Scientist: The target is an Rrf2 family protein from Bacteroidota, possibly a single domain of it.

Target sequence: MFSKTCEYALRAVIFLARQSEDGKRLSIKEIAKGIGSPEHFIAKILQGLSKKGFISSTKGPNGGFFLDENQKIQPIKDIIIEIDGNKIFSNCILGLSECTENHPCPMHHEFKPVREIIKNLLDRYTLNHFIEDKKLNTTFLTDKINYN

Starting minibinder sequence: SDEEAEAKEAAMEEGMSLAQLEALLRVALRVKRLVDELEGLIEHYERMTAGSDDPEIKAAIAEDYRLVDIARRRLDRKEARLRRFIARKRAENQ

Colleague: All the structures here are computed, and so is every verdict on whether a swap strengthens, weakens or maintains binding.

Scientist: What does D2E+A5L+E9H+L24I do to the binder?

Colleague: Predicted affinity is essentially unchanged, so the starting design remains the parent sequence. In helix 1, Glu2 hydrogen-bonds to target His109 and Leu5 rests against it, as alanine did. His9 joins them, removing a negative charge near target Glu110. In helix 2, Ile24 keeps leucine's contacts with target Pro106 and Met107.

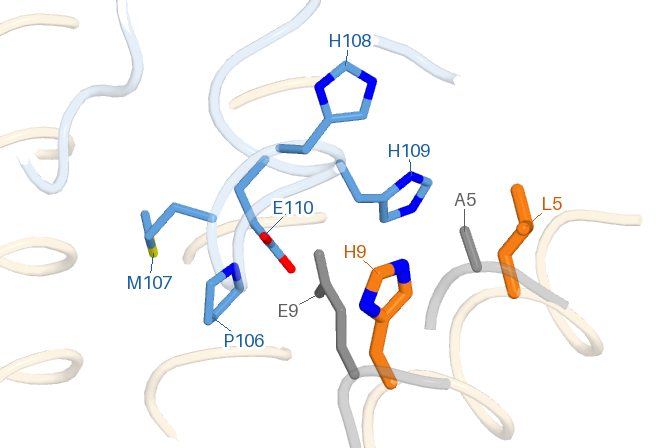
E9H and A5L near target His109 and Glu110, with old side chains in gray, new ones in orange and target residues in blue. Throughout, dashed lines are the polar contacts of just the one model drawn; the discussion ignores those that don't recur across predictions.

Scientist: How about R26H+E37K in helix 2?

Colleague: The pair is predicted to be tolerated, without benefit, and the parent sequence stays. Neither residue at binder position 26 engages the target steadily. Glu37 only grazed target Lys135 and Thr139, and Lys37 just brushes Thr139, so the charge reversal probably has little to disturb.

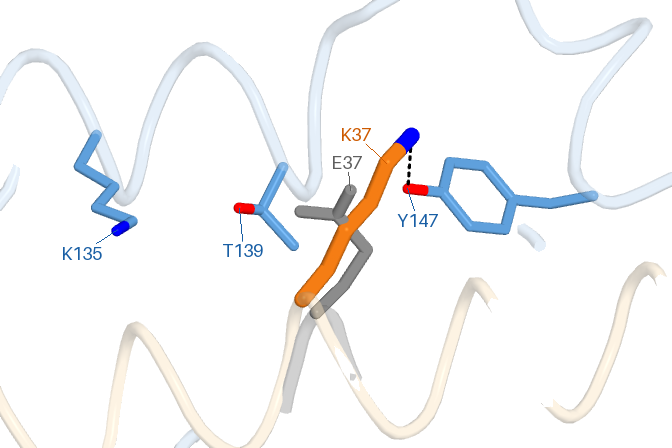
E37K with target Lys135, Thr139 and Tyr147.

Scientist: What happens with L34W+M48I, also in helix 2?

Colleague: Predicted affinity is higher, and this becomes the parent sequence. Leu34 lay against target Met1 and Val114, whereas Trp34 reaches Met1, Ile93 and Phe111. Its broad ring plausibly covers that hydrophobic patch better. Ile48 meets target His129 as methionine did, though the two swaps' contributions can't be separated here.

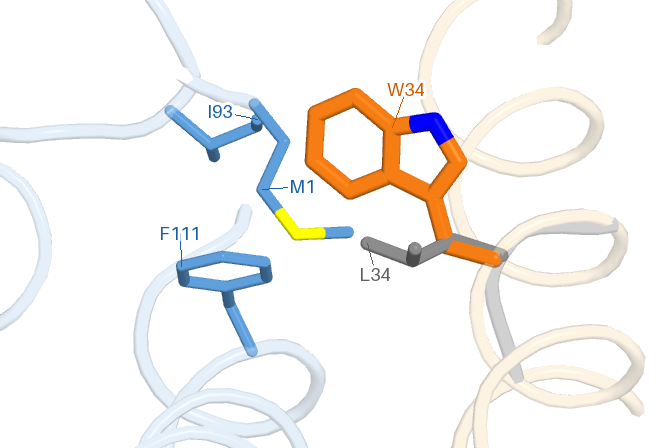
L34W with target Met1, Ile93 and Phe111, the old binder overlaid on the new pose.

Scientist: And W34F+L75I?

Colleague: That is predicted to be damaging, so we keep the parent sequence. Phe34 retains target Met1 but trades Ile93 and Phe111 for Val114 and Ile118. In helix 3, Ile75 touches target Glu110 just as leucine did. I suspect the smaller ring fits less well, although a β-branched isoleucine could also be less comfortable in the helix.

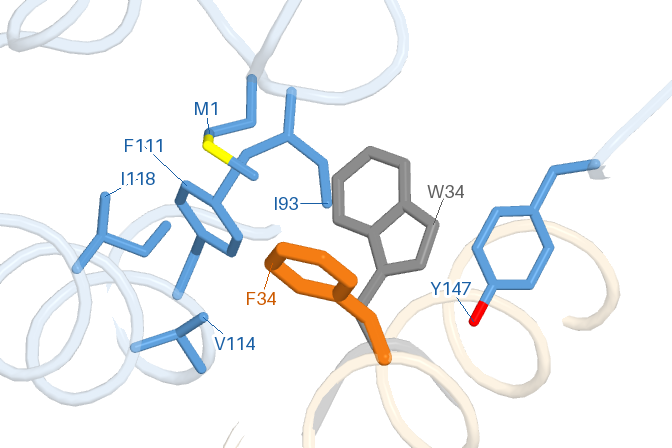
W34F among target Met1, Ile93, Phe111, Val114 and Ile118.

Scientist: Further along helix 2, what about G40V+L41Y?

Colleague: Predicted affinity holds about level, and neither swap is kept. Like leucine, Tyr41 contacts target Tyr125 and Phe140. It adds Leu121, Phe130, Leu136 and Asn137, including a hydrogen bond to the Asn137 backbone. Val40 skims target Leu136, where glycine had no lasting contact. The site seems to have room for a ring, but extra contacts needn't bring a gain.

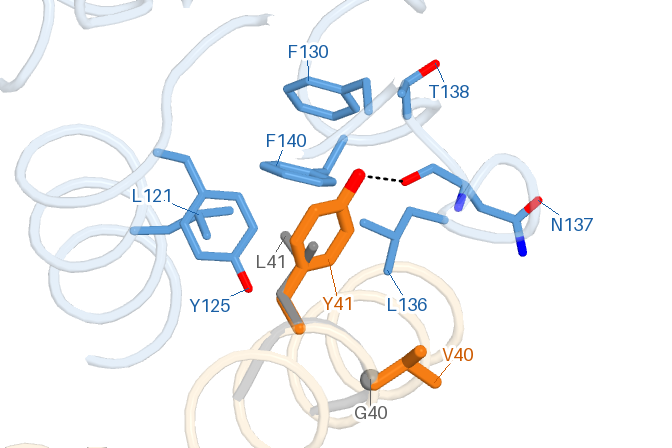
L41Y and G40V near target Tyr125, Leu136, Asn137 and Phe140, the old binder overlaid on the new pose.

Scientist: What comes of I42M+A71N?

Colleague: This step is predicted to be advantageous, and both swaps enter the parent sequence. In helix 3, Asn71 adds target Val114 to alanine's contact with Pro113. In helix 2, Met42 only grazes target Ile117 and Leu121, although isoleucine sat against Leu121. Binder Leu41 and His44 also pick up target Thr139, but the contacts offer no clear explanation.

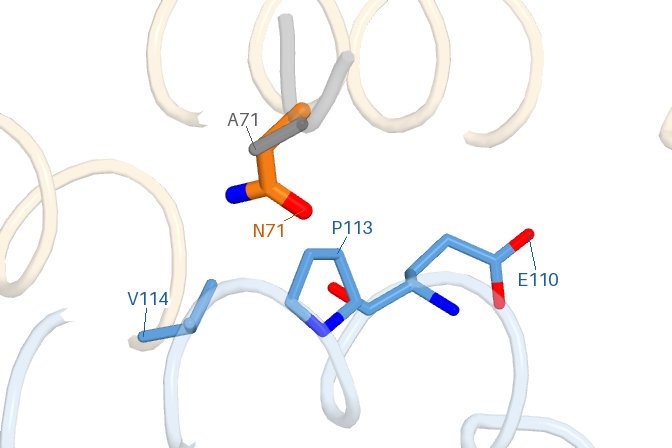
A71N beside target Glu110, Pro113 and Val114.

Scientist: How does V35E+L38Y fare in the middle of helix 2?

Colleague: Predicted affinity is much lower, so the pair is dropped. Val35 nestled against target Val114, which Glu35 hardly reaches. Leu38 touched target Met1, Ile117 and Ile118, while Tyr38 keeps only Ile118. A charge beside this nonpolar surface is probably costly, and the rigid ring may fit poorly too.

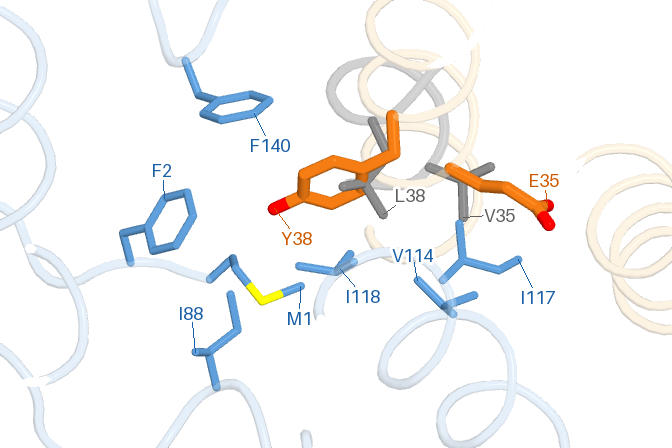
L38Y and V35E near target Met1, Val114, Ile117 and Ile118.

Scientist: What about L24Y+V27I+V35T+L75M?

Colleague: The set is predicted to be severely damaging and is discarded. Tyr24 keeps target Pro106 but loses Met107, Ile27 loses target Ile93, and Thr35 largely lets go of target Val114. Met75 still meets target Glu110. Hydrophobic contact thins at several points along helix 2, which may account for the drop.

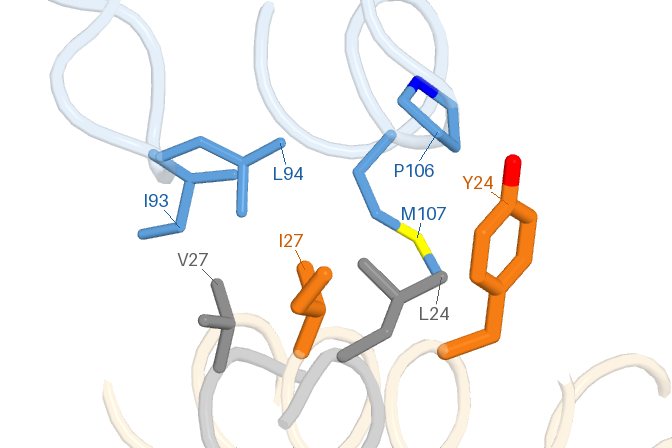
V27I and L24Y with target Ile93, Leu94, Pro106 and Met107.

Scientist: And M12E+E37R+I48Q+N71A?

Colleague: Here too predicted affinity is far lower, and the parent sequence stands. Arg37 forms a salt bridge with target Asp143 but gives up glutamate's contact with Phe140. Glu12 loses methionine's contact with target Pro106, Gln48 pulls back from target His129 and Asp133, and Ala71 loses target Val114. One salt bridge apparently can't repay the lost packing.

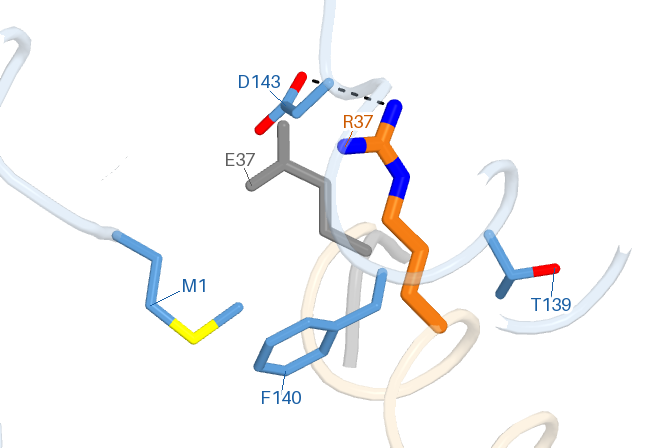
E37R near target Thr139, Phe140 and Asp143.

Scientist: What does V31Y+N71H give?

Colleague: A much lower predicted affinity, so neither swap stays. Tyr31 keeps valine's target partners Ile93, Met107 and Phe111 and adds Leu94. His71 touches target Pro113 and Val114, as asparagine did. Those contacts don't explain the loss, though bulkier side chains may crowd the interface, since binder Met16, Val27 and His44 each lose a partner.

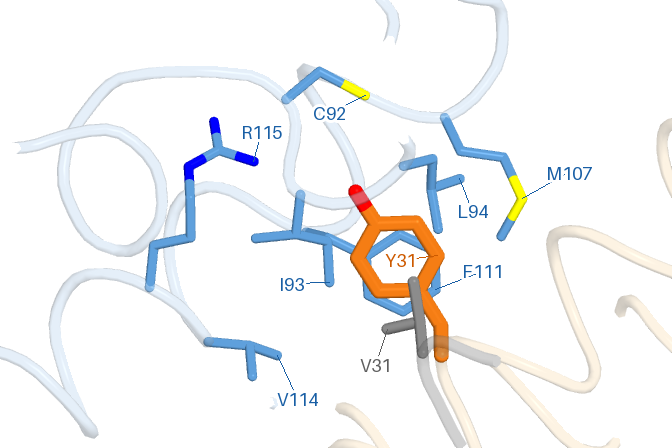
V31Y among target Ile93, Leu94, Met107 and Phe111.

Scientist: How about E9R+V35I+E37D+N71A?

Colleague: Together they are predicted to be advantageous, and all are carried into the parent sequence. Glu9 sat near the like-charged target Glu110, whereas Arg9 lies against target His109 and hydrogen-bonds to it. Ile35 offers target Val114 a larger nonpolar side chain, Asp37 keeps target Phe140, and Ala71 retains only target Pro113. Relieving repulsion may help, but E9H did that in a step with no gain, so no single swap earns the credit.

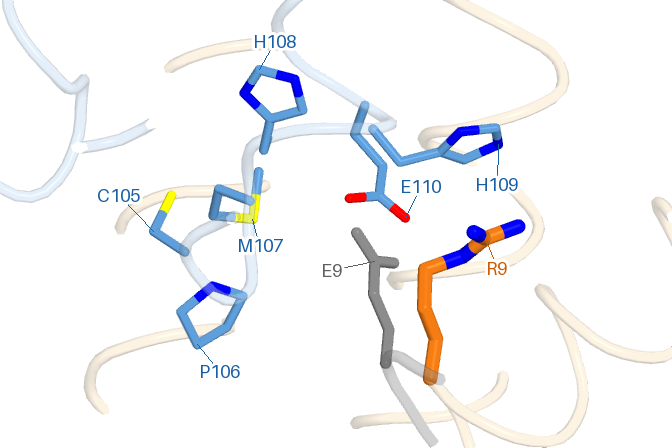
E9R beside target Pro106, His109 and Glu110.

Scientist: In helix 3, what is the effect of R74H+L75M?

Colleague: It is predicted to be highly damaging, leaving the parent sequence in place. Arg74 hydrogen-bonded to both the backbone and side chain of target His109. The shorter His74 touches His109, Glu110 and Pro113 but makes neither bond. Met75 adds target Met107 to leucine's Glu110 contact. Losing arginine's reach and charge is a likely cause.

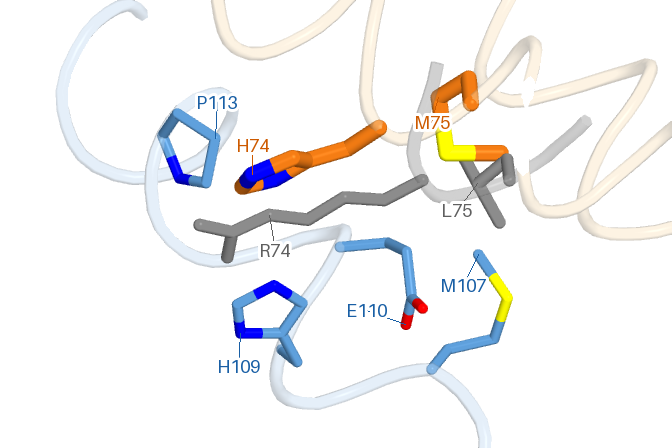
R74H and L75M near target Met107, His109, Glu110 and Pro113.

Scientist: And H44L+R47E, toward the end of helix 2?

Colleague: Predicted affinity is sharply lower, and we pass on both. His44 hydrogen-bonded to target Tyr125 and Asp133, which Leu44 can only rest against. Arg47 had a salt bridge with Asp133 and a hydrogen bond to target Thr138. Glu47 loses both and puts a negative charge by Asp133. This region appears to need complementary polar groups.

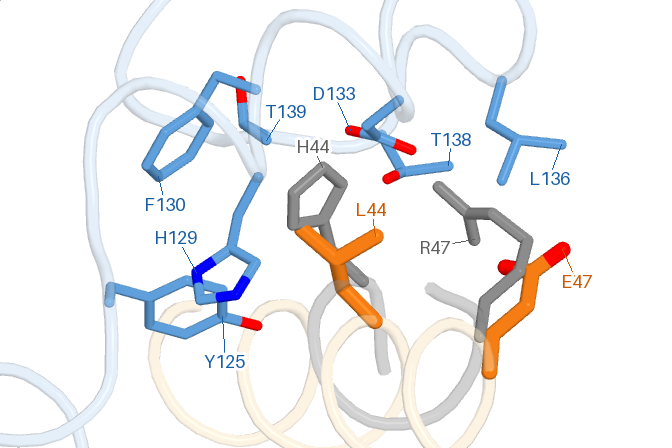
H44L and R47E around target Tyr125, Asp133 and Thr138.

Scientist: What happens with L24V+V68A+R74K+K78V?

Colleague: Predicted affinity is lower, so the parent sequence is retained. Val24 loses target Leu94, and Ala68 scarcely reaches target Ile117. Lys74 stays positive but lacks arginine's hydrogen bonds to target His109. Val78 forfeits lysine's salt bridge with target Glu110 and its bond to the Pro106 backbone. Binder Arg9 now pairs with Glu110 instead of His109, seemingly without making up the difference.

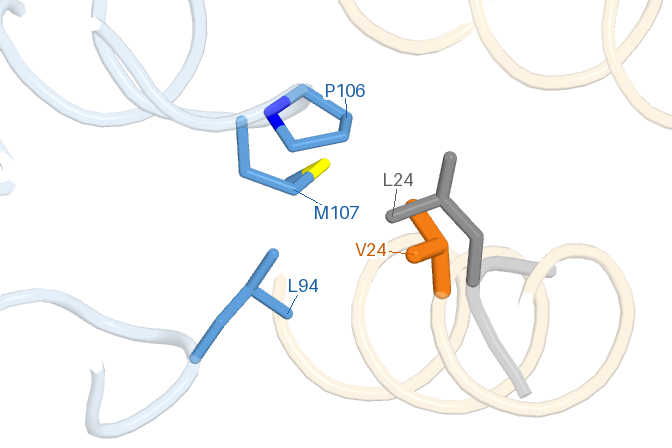
L24V with target Leu94, Pro106 and Met107.

Scientist: What if two starting residues return, with W34L+D37E?

Colleague: That is predicted to be very damaging, and it isn't adopted. Leu34 keeps target Met1 and Phe111 and gains Val114, but misses Ile88 and Ile93, which tryptophan reached. Glu37 keeps target Phe140 and adds a hydrogen bond to Thr139. Since glutamate served in earlier parent sequences, losing tryptophan is the likelier cause.

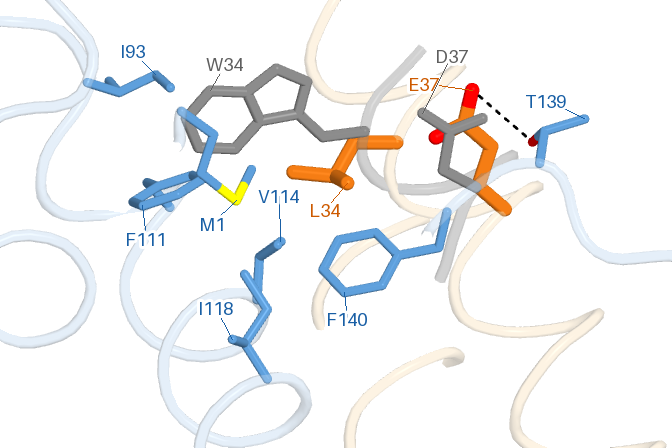
W34L and D37E with target Met1, Ile93, Phe111, Thr139 and Phe140.

Scientist: How does D37R+L41H+I70R+A80R do?

Colleague: Its predicted affinity is far lower, so nothing carries over. His41 hydrogen-bonds to target Asp133 and Thr139 but loses leucine's packing against Tyr125, Phe140 and Leu141. Arg37 also leaves Phe140. In helix 3, Arg70 touches target Pro113 as isoleucine did, and position 80 stays out of the interface. The new polar bonds may be poor compensation for hydrophobic contact.

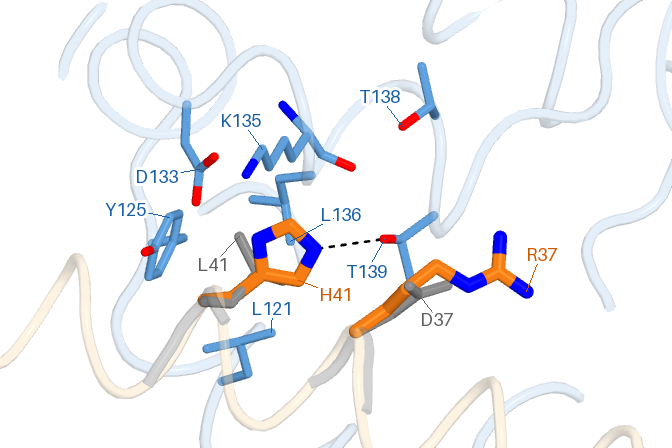
L41H and D37R near target Tyr125, Asp133 and Thr139, the old binder overlaid on the new pose.

Scientist: What about M16A+L24M+Y45R+R47Y?

Colleague: Heavy damage is predicted, and the parent sequence stays. Tyr45 lay across target Leu121, Arg124, Tyr125 and His129. Arg45 keeps only Leu121 and a backbone hydrogen bond with Tyr125. Tyr47 touches target Lys134 and Lys135 but loses the salt bridge to Asp133. Ala16, in a loop, loses target Pro106, and Met24 loses target Leu94. Any of these could contribute.

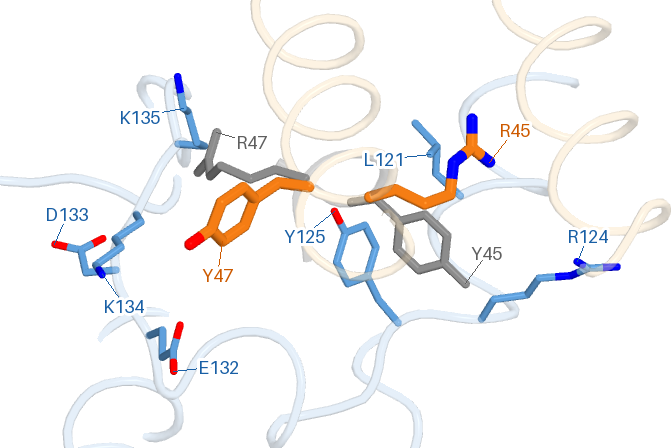
Y45R and R47Y with target Leu121, Arg124, Tyr125, Asp133 and Lys135.

Scientist: And R9Y+L41H+L67Q+L75F?

Colleague: Predicted affinity is much lower, and the swaps are set aside. Tyr9 touches target Pro106 and His109 without arginine's hydrogen bond. His41 keeps target Tyr125 and Phe140 this time but loses Thr139 and Leu141. Gln67 loses target Glu116 and brings a polar group to Pro113 and Ile117, while Phe75 adds target Met107 and Phe111. Greater polarity at binder positions 41 and 67 may be the problem.

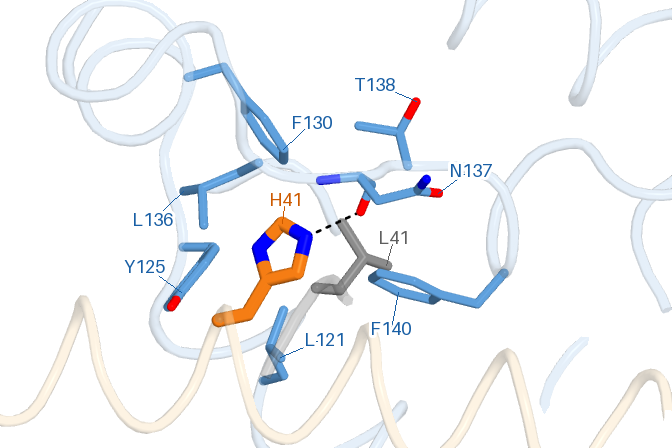
L41H among target Leu121, Tyr125, Phe130, Asn137 and Phe140.

Scientist: Which design comes out best overall?

Colleague: The current parent sequence, which differs from the start by E9R+L34W+V35I+E37D+I42M+M48I. Its predicted affinity is much higher than the starting design's, and its interface is modelled with confidence.

Final sequence: SDEEAEAKRAAMEEGMSLAQLEALLRVALRVKRWIDDLEGLMEHYERITAGSDDPEIKAAIAEDYRLVDIARRRLDRKEARLRRFIARKRAENQ

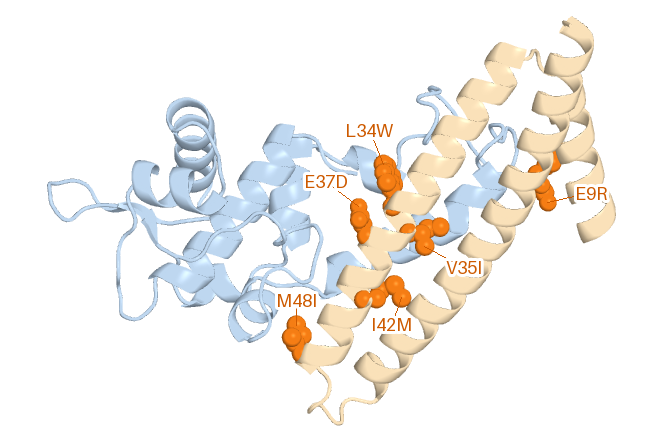
The final complex, with the target in pale blue, the binder in pale orange and side chains that differ from the start as orange spheres.

Scientist: So what does this target want from a binder?

Colleague: The predictions favor a hydrophobic face along helix 2. Binder Trp34 has the best support, covering target Met1, Ile88, Ile93 and Phe111. Around it, aliphatic side chains at 24, 27, 31, 35 and 38 follow the target from Leu94 and Met107 to Val114 and Ile118. Position 41 takes leucine or tyrosine near target Tyr125 and Phe140, and Tyr45 spreads over target Leu121 and Arg124.

At the edges, they favor matched polar partners: binder His44 and Arg47 for target Asp133, and binder Arg9, Arg74 and Lys78 around target His109 and Glu110.

They argue against shrinking position 34, putting polar residues at 35 or histidine at 41, placing tyrosine at 31 or 38, and removing those edge hydrogen bonds and salt bridges. Since the swaps came in groups, each preference is an inference.